The target is CcgAII, a protein from Enterobacterales, or possibly one domain of it, and the binder is a nanobody.

Target sequence: MCEYHDYEIINKYRNIFSELSKTEQSRCGCVYEMYQRNLSTAIDGYLSELTQEDKRKVIQLARAEFDYISPEEITEAIRQNQEDGYCSHGLDPNCCPLGCGDI

Starting nanobody: QVQLVETGGGLVQAGGSLRLSCAASGRTSDLILMAWFRQAPGTEREFVALIVGGSFIQYADSVKGRFVISRDNDKNMAYLQMNSLKSEDTAIYYCGAGRTALLPISEVEGEIDYWGQGTQVTVSS

Here is the predicted structure of the unmutated complex.
């Protein structure tokens, strides 16, 4: 049944992405933009192993529950931050914990 | 304009539980940060918990393991489930919302663009 398969694949990847989220939160601390980008990149690694139909459903889960953004969205966000005077991490360059204001 | 309204405060015995709600109305589509702060008499307002997007969550050390923040973006609601309450949790609890999450947790108050009026939580011994 397509509904049973969908349930199984969604539960599998919800569990995987939940663990990735915990890991990335501990690595990024208080910098949400870095958390989002790092988690989305890790999710992309798992998407590459899926059929296109399953990939679409797992992307829907990732967007709904894990703040997923695509590589194209990440690139556009970086471009927009630069136009708005923020660093590539989405922060005021003078307050970026990665030291962007010194560059 | 955004308006935040807290509900769910009250009097509770130590060890008890309360669930606070924060309803956001107005131009809420870009409120990525929701947070709870509290202020007891004679103290500065202090950070309690935050949620950014749907999955990035942080707590003050004093409430970790006892409080759970959550949100329902479809209803523009944020929640704070407070368990194992202690007398030192007595305070006015404020909901805050912001459009960005650009600062470290110690500076998150500066990211809050909108504040609710607060709801009193009193924990009796």
């Amino acid at each position: 049944m397509c509904e049973y398969h969908d349930y199984e694949i969604i539960n599998k990847y919800r569990n995987i992405f939940s663990e990735l989220s915990k890991t990335e939160q501990s690595r990024c601390g208080c910098v949400y933009e870095m958390y989002q980008r790092n988690l989305s990149t890790a999710i992309d690694g798992y998407l590459s192993e899926l059929t296109q139909e399953d990939k679409r459903k797992v992307i829907q889960l990732a967007r709904a529950e894990f703040d997923y953004i695509s590589p194209e969205e990440i690139t556009e966000a970086i471009r927009q931050n630069q136009e708005d005077g923020y660093c590539s991490h989405g922060l005021d360059p003078n307050c970026c914990p990665l030291g962007c204001g010194d560059i | 304009q955004v308006q935040l309204v807290e509900t769910g405060g009250g009097l509770v015995q130590a060890g008890g539980s309360l669930r606070l709600s924060c309803a956001a109305s107005g131009r809420t589509s870009d409120l990525i940060l929701m947070a709870w702060f509290r202020q007891a008499p004679g103290t500065e307002r202090e950070f309690v918990a935050l949620i950014v997007g749907g999955s990035f969550i942080q707590y003050a050390d004093s409430v970790k393991g006892r409080f759970v923040i959550s949100r329902d973006n479809d209803k523009n609601m944020a929640y704070l489930q407070m368990n194992s309450l202690k007398s030192e949790d007595t305070a006015i609890y404020y909901c805050g919302a912001g459009r960005t999450a650009l600062l470290p947790i110690s500076e998150v108050e500066g990211e809050i663009d909108y504040w609710g009026q607060g709801t009193q939580v009193t924990v009796s011994s």

The site combines helical residues of the target (Ser18, Ser21, Gln25, Tyr32, Tyr35, Ala64, Glu65) with loop residues (Arg27, Cys30, Val31, Phe66, Asp67, Leu91). The nanobody, numbered sequentially rather than by an antibody scheme, meets it mainly through CDR2, with Ile32 of CDR1 and Leu102 of CDR3 alongside. Every structure here, and every rise or fall in binding, is a computational estimate rather than a measurement. Mutations are always in the nanobody, and each step is compared with the parent sequence, the best design up to that point.

We begin with Phe56Arg/Leu102Tyr. Phe56 in CDR2 lies against the target's Gln25, Cys30, Tyr32 and Tyr35, and Leu102 against its Leu91. The predicted outcome is a loss, and the variant has no reliable placement. Putting a charge among those tyrosines may be costly, though either mutation could be responsible.

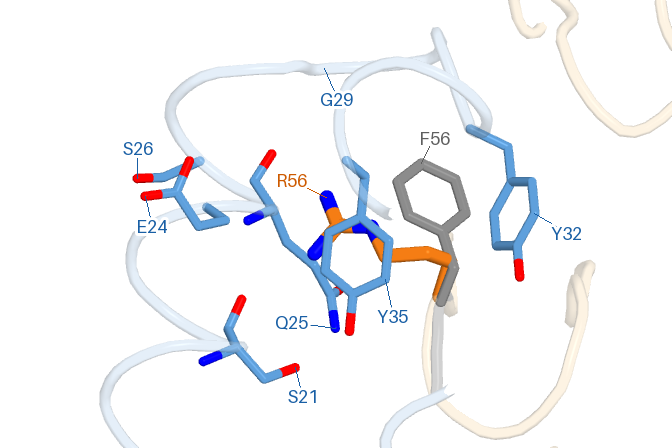
Phe56Arg laid onto the parent's pose near target Gln25, Tyr32 and Tyr35, with the old side chain gray, the new one orange and target residues blue. Throughout, dashed lines are the polar contacts of just the one model drawn; the description keeps to bonds found in a majority of the models.

Leu102Pro/Pro104Gly changes two CDR3 residues, one contacting the target's Leu91 and the other grazing its Cys30. In their presence, modelled binding appears enhanced, and this becomes the parent sequence. Both new residues only brush Cys30, but the nanobody's Leu103 takes over the Leu91 contact and its Gln58 gains a hydrogen bond to the backbone of target Gly29. Moving the proline probably lets the loop settle differently.

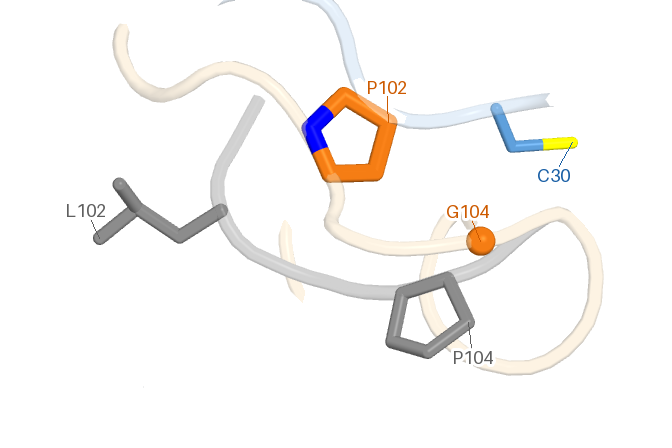
Leu102Pro/Pro104Gly beside target Cys30, with the old binder laid onto the new pose.

Next comes Ser55Asn/Phe56Tyr. Ser55, next to the Phe56 ring, hydrogen bonds to the target's Tyr35 and Asp67 by its side chain, and to Gln25 and Asp67 by its backbone. The pair lowers predicted affinity and leaves the pose uncertain. Both changes are modest, so this part of CDR2 may be closely fitted.

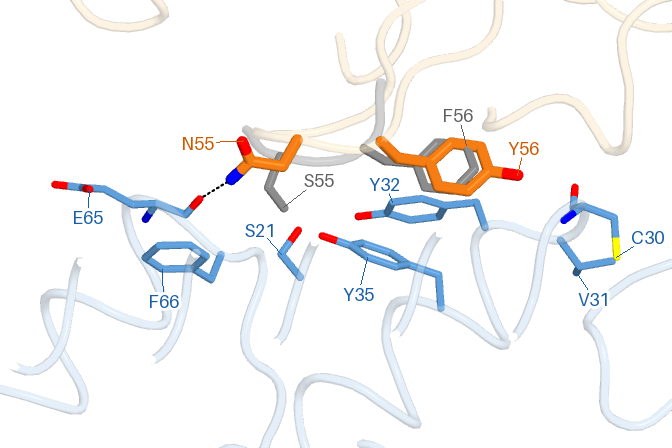
Ser55Asn/Phe56Tyr with target Tyr32, Tyr35, Glu65 and Phe66.

Phe56Met/Ala101Ile alters two residues that rest on the target's Tyr32, the second from CDR3. The modelled complex seems much more loosely bound, with no dependable geometry. Methionine is hydrophobic but offers no flat ring, and isoleucine may not fit where alanine does.

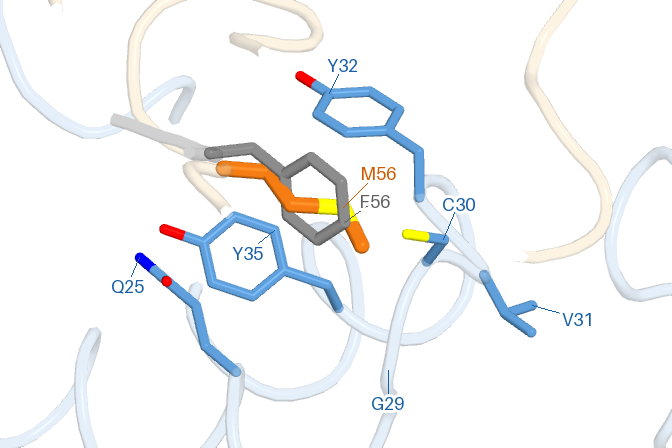
Phe56Met with target Gln25, Cys30, Tyr32 and Tyr35.

Phe56Tyr/Pro102Phe adds a hydroxyl to the CDR2 ring and replaces the proline that skims target Cys30. This is predicted to be an affinity-reducing change, and no clear pose emerges. The hydroxyl may lack a partner, or the loop may need its proline.

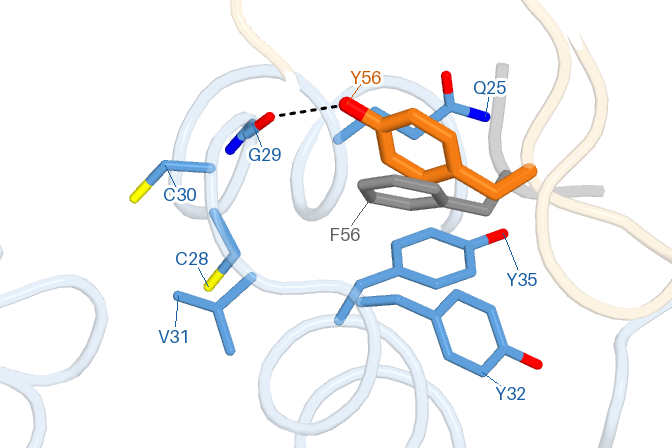
Phe56Tyr with target Gln25, Cys30, Tyr32 and Tyr35.

Ser55Thr/Leu103Phe changes the serine bonded to the target's Tyr35 and Asp67 and the leucine on its Leu91. Against the parent sequence, the computed outcome is a loss. Without a trustworthy pose, I can only suggest that the threonine's branch or the larger ring fits poorly.

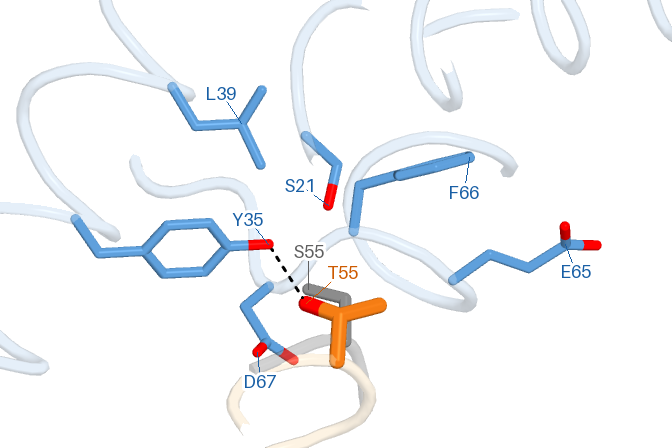
Ser55Thr with target Tyr35, Phe66 and Asp67.

Ala101Met/Leu103His replaces the CDR3 contacts with target Tyr32 and Leu91. Predicted binding appears sharply diminished, and the placement is unresolved. Methionine may crowd the tyrosine, while histidine is a more polar partner for a leucine.

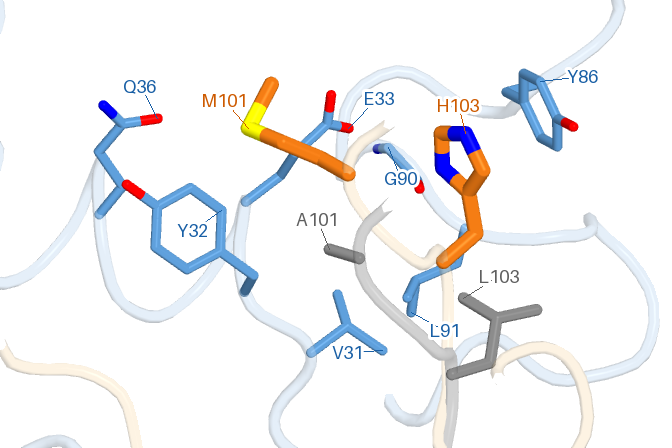
Ala101Met/Leu103His with target Tyr32, Tyr86 and Leu91.

Gly53Arg/Phe56Asn pairs removal of the ring with a change at a CDR2 glycine lying just within reach of target Tyr32 and Asp67. In the calculation this lowers affinity greatly and gives no firm pose. Asparagine cannot cover the same nonpolar surface, and there may be no room for arginine at 53.

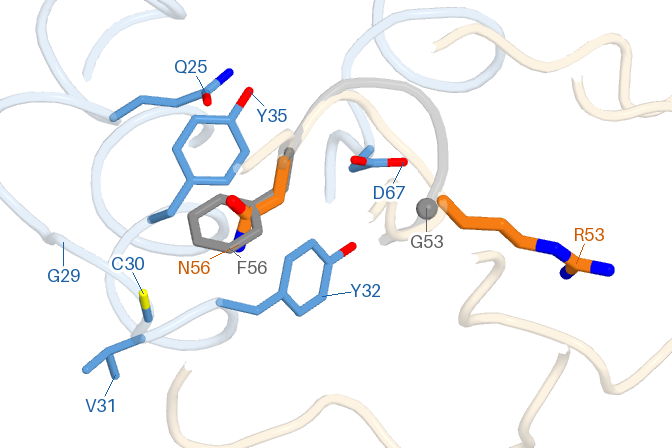
Gly53Arg/Phe56Asn laid onto the parent's pose near target Tyr32, Tyr35 and Asp67.

Val52Trp/Ile105Tyr replaces a CDR2 valine on the target's Tyr32 and a CDR3 isoleucine on its Cys30. The predicted complex seems far more loosely bound, and its arrangement is uncertain. Two large aromatics plausibly overfill spaces suited to compact aliphatic groups.

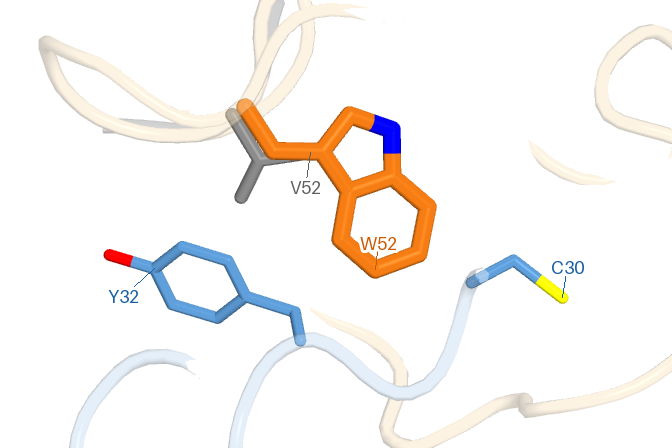
Val52Trp with target Cys30 and Tyr32.

Ser55Phe/Phe56Leu exchanges the hydrogen-bonding serine and the ring against the target's tyrosines for two hydrophobic side chains. It is computed to be strongly affinity-reducing, with no credible pose. Position 55 can no longer form side-chain hydrogen bonds, and leucine probably fills the ring's place poorly.

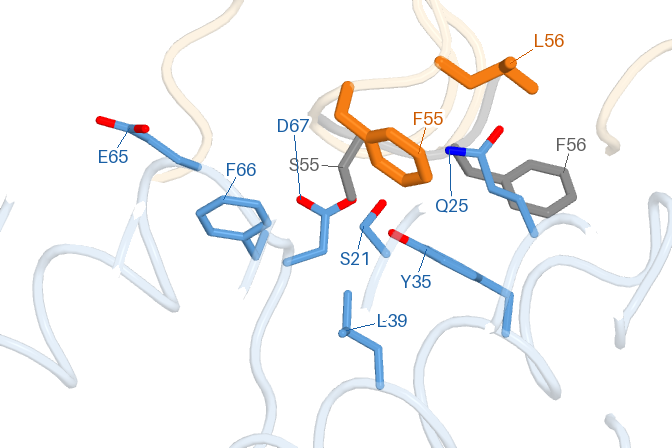
Ser55Phe/Phe56Leu with target Gln25, Tyr35, Phe66 and Asp67.

Phe56Asn/Ile57Phe changes the same ring and its neighbour, whose backbone hydrogen bonds to target Gln25. The predicted outcome is a large loss, without a settled placement. Asparagine at 56 has now accompanied two steep drops, which casts suspicion on it without isolating it.

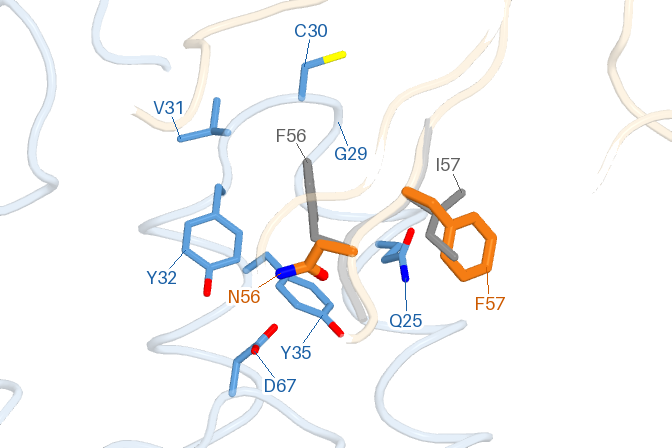
Phe56Asn/Ile57Phe laid onto the parent's pose near target Gln25, Tyr32 and Tyr35.

Ser55Gly/Leu103Phe removes the hydroxyl that meets target Tyr35 and Asp67 and enlarges the residue on target Leu91. Modelled binding appears diminished, and the pose is doubtful. The lost hydrogen bonds could explain this, but so could the phenylalanine shared with Ser55Thr/Leu103Phe.

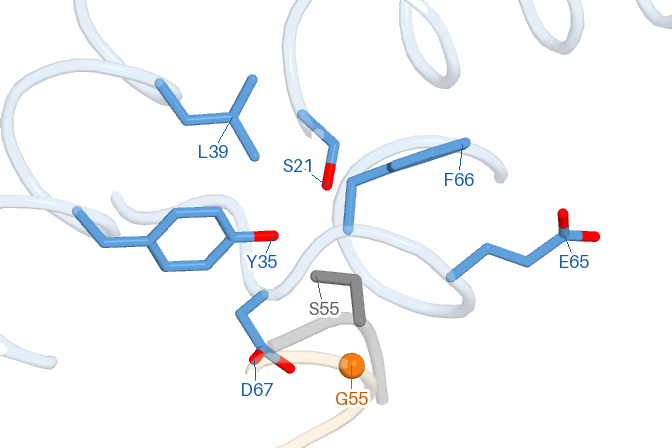
Ser55Gly with target Tyr35, Phe66 and Asp67.

Ser55Asn/Phe56Arg again replaces both CDR2 residues that contact the target's Tyr35. It lowers predicted affinity steeply and yields no convincing pose. The drop is larger than with Ser55Asn/Phe56Tyr on the same parent, suggesting that position 56 tolerates a ring better than a flexible cation.

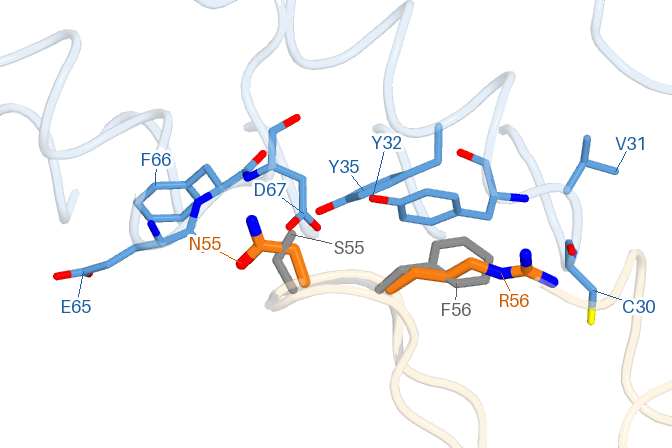
Ser55Asn/Phe56Arg laid onto the parent's pose near target Tyr32, Tyr35 and Asp67.

Gly54Arg/Ser55Arg changes the serine together with the preceding glycine, whose backbone bonds to target Asp67. The modelled complex seems more tightly bound, and this becomes the parent sequence. Arg54 keeps that bond, lies along the target's Glu65 and Asp67, and hydrogen bonds to the backbone of Ala64. Arg55 forms a salt bridge with Glu65, bonds to its backbone and rests on Phe66. Long cationic side chains suit this acidic loop region, apparently outweighing the loss of the serine's bonds and of the one from nanobody Gln58 to target Gly29.

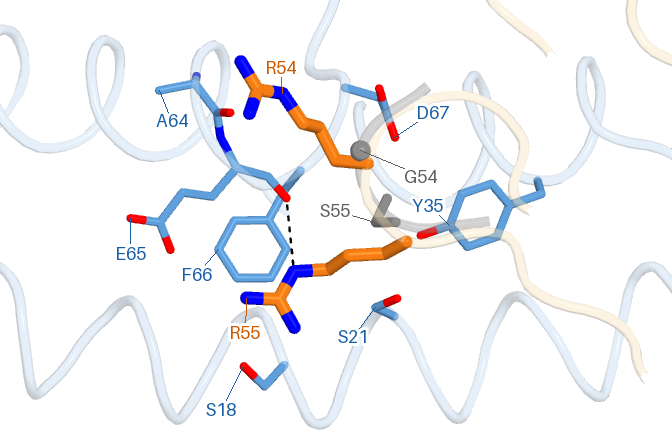
Gly54Arg/Ser55Arg with target Ala64, Glu65, Phe66 and Asp67.

Gly53Ser/Gly104Ala enlarges two glycines, the first lightly touching target Tyr32 and Asp67, the second target Cys30. The variant is predicted to reduce affinity. Ser53 does pack against Tyr32 and bond to Asp67, while Ala104 still only grazes Cys30. The nanobody's Gln58 also regains target Gly29, and its Ile105 packs on Cys30. However, its Ile32 leaves the target's Tyr32, and Arg54 loses its hold on Asp67. The new contacts may displace more valuable ones.

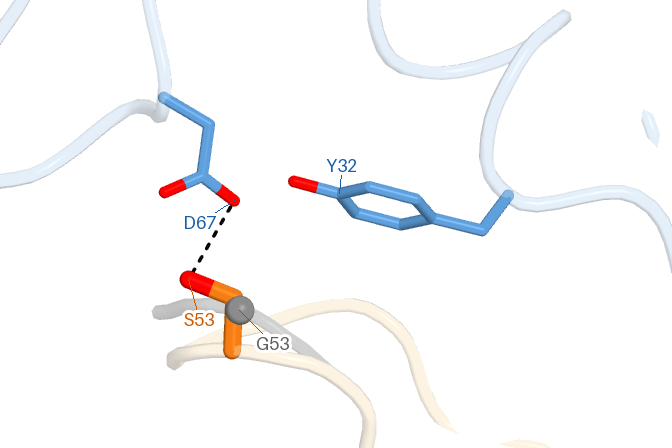
Gly53Ser with target Tyr32 and Asp67.

Ile57Thr/Gln58Arg changes CDR2 residues that respectively make a backbone bond to target Gln25 and lie against target Cys30. The computed outcome is a gain, and the pair is carried forward. Thr57 keeps the backbone bond and adds a side-chain bond to Gln25, while Arg58 reaches the target backbone at Gln25 and Cys30. Both seem to satisfy polar groups beside the Phe56 ring, and I cannot divide the credit.

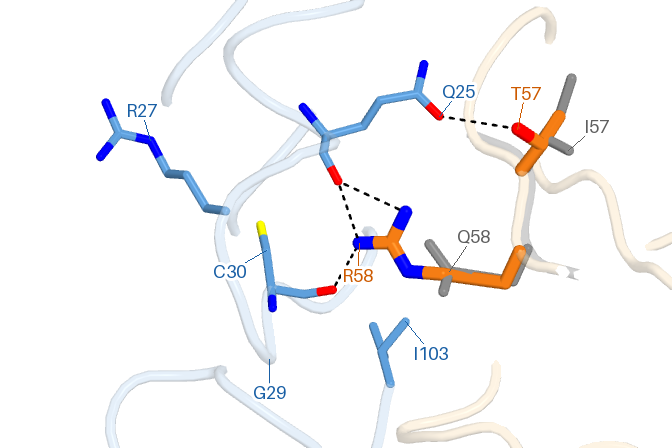
Ile57Thr/Gln58Arg with target Gln25, Arg27, Gly29 and Cys30.

Arg54Gly/Arg55His replaces the arginines on the target's Ala64 to Asp67 stretch, with Arg55 by now also bonding to target Ser18 and, through its backbone, Gln25. Predicted binding appears diminished, so the parent sequence stays. Gly54 retains only the backbone bond to Asp67. His55 keeps the bonds to Gln25 and the Glu65 backbone and still touches Phe66, but loses the salt bridge and Ser18. Charge and reach therefore seem to matter here.

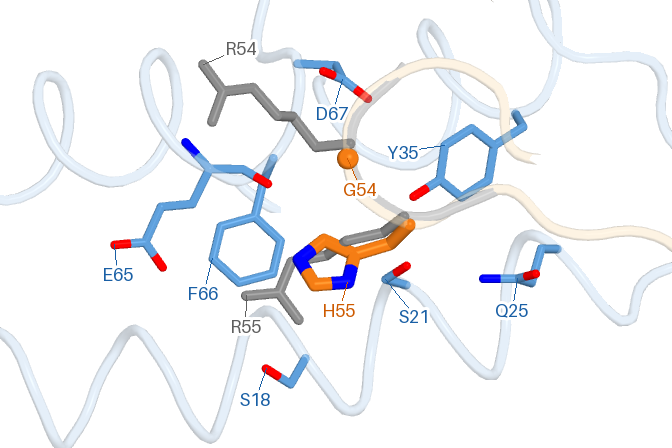
Arg54Gly/Arg55His with target Ser18, Glu65, Phe66 and Asp67.

The best design carries Gly54Arg/Ser55Arg/Ile57Thr/Gln58Arg/Leu102Pro/Pro104Gly. It is predicted to bind far better than the starting nanobody, and its interface is modelled with confidence.

Final nanobody: QVQLVETGGGLVQAGGSLRLSCAASGRTSDLILMAWFRQAPGTEREFVALIVGRRFTRYADSVKGRFVISRDNDKNMAYLQMNSLKSEDTAIYYCGAGRTAPLGISEVEGEIDYWGQGTQVTVSS

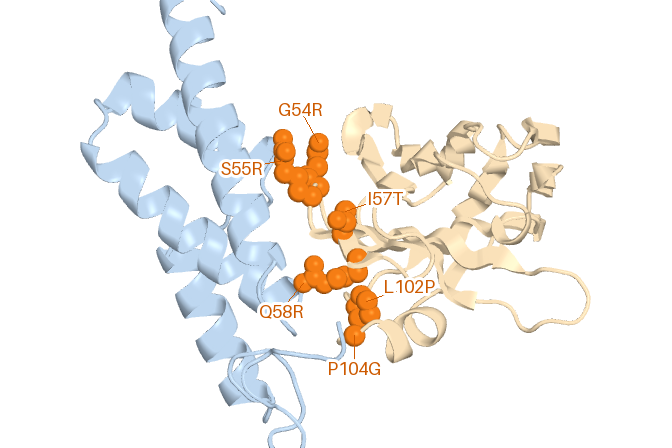
The final complex, with the target pale blue, the nanobody pale orange and side chains that differ from the start as orange spheres.

The predictions favor an interface carried by CDR2, with Phe56 against the target's Gln25, Cys30, Val31, Tyr32 and Tyr35. Every variant replacing that ring fares worse, although each has a second mutation. On one side, they favor arginines at 54 and 55 for the acidic region around target Glu65 and Asp67. On the other, they favor hydrogen-bond donors, Thr57 and Arg58, for target Gln25 and the nearby backbone.

Around this core, the models prefer compact nonpolar residues: Ile32, Val52 and Ala101 on the target's Tyr32, and Leu103 on its Leu91, with Pro102 and Gly104 probably shaping CDR3. Since the mutations come in pairs, the cautions are also inferences: avoid added bulk at 52, 53, 101 and 103, and avoid giving up either the phenylalanine at 56 or the long positive side chains just before it.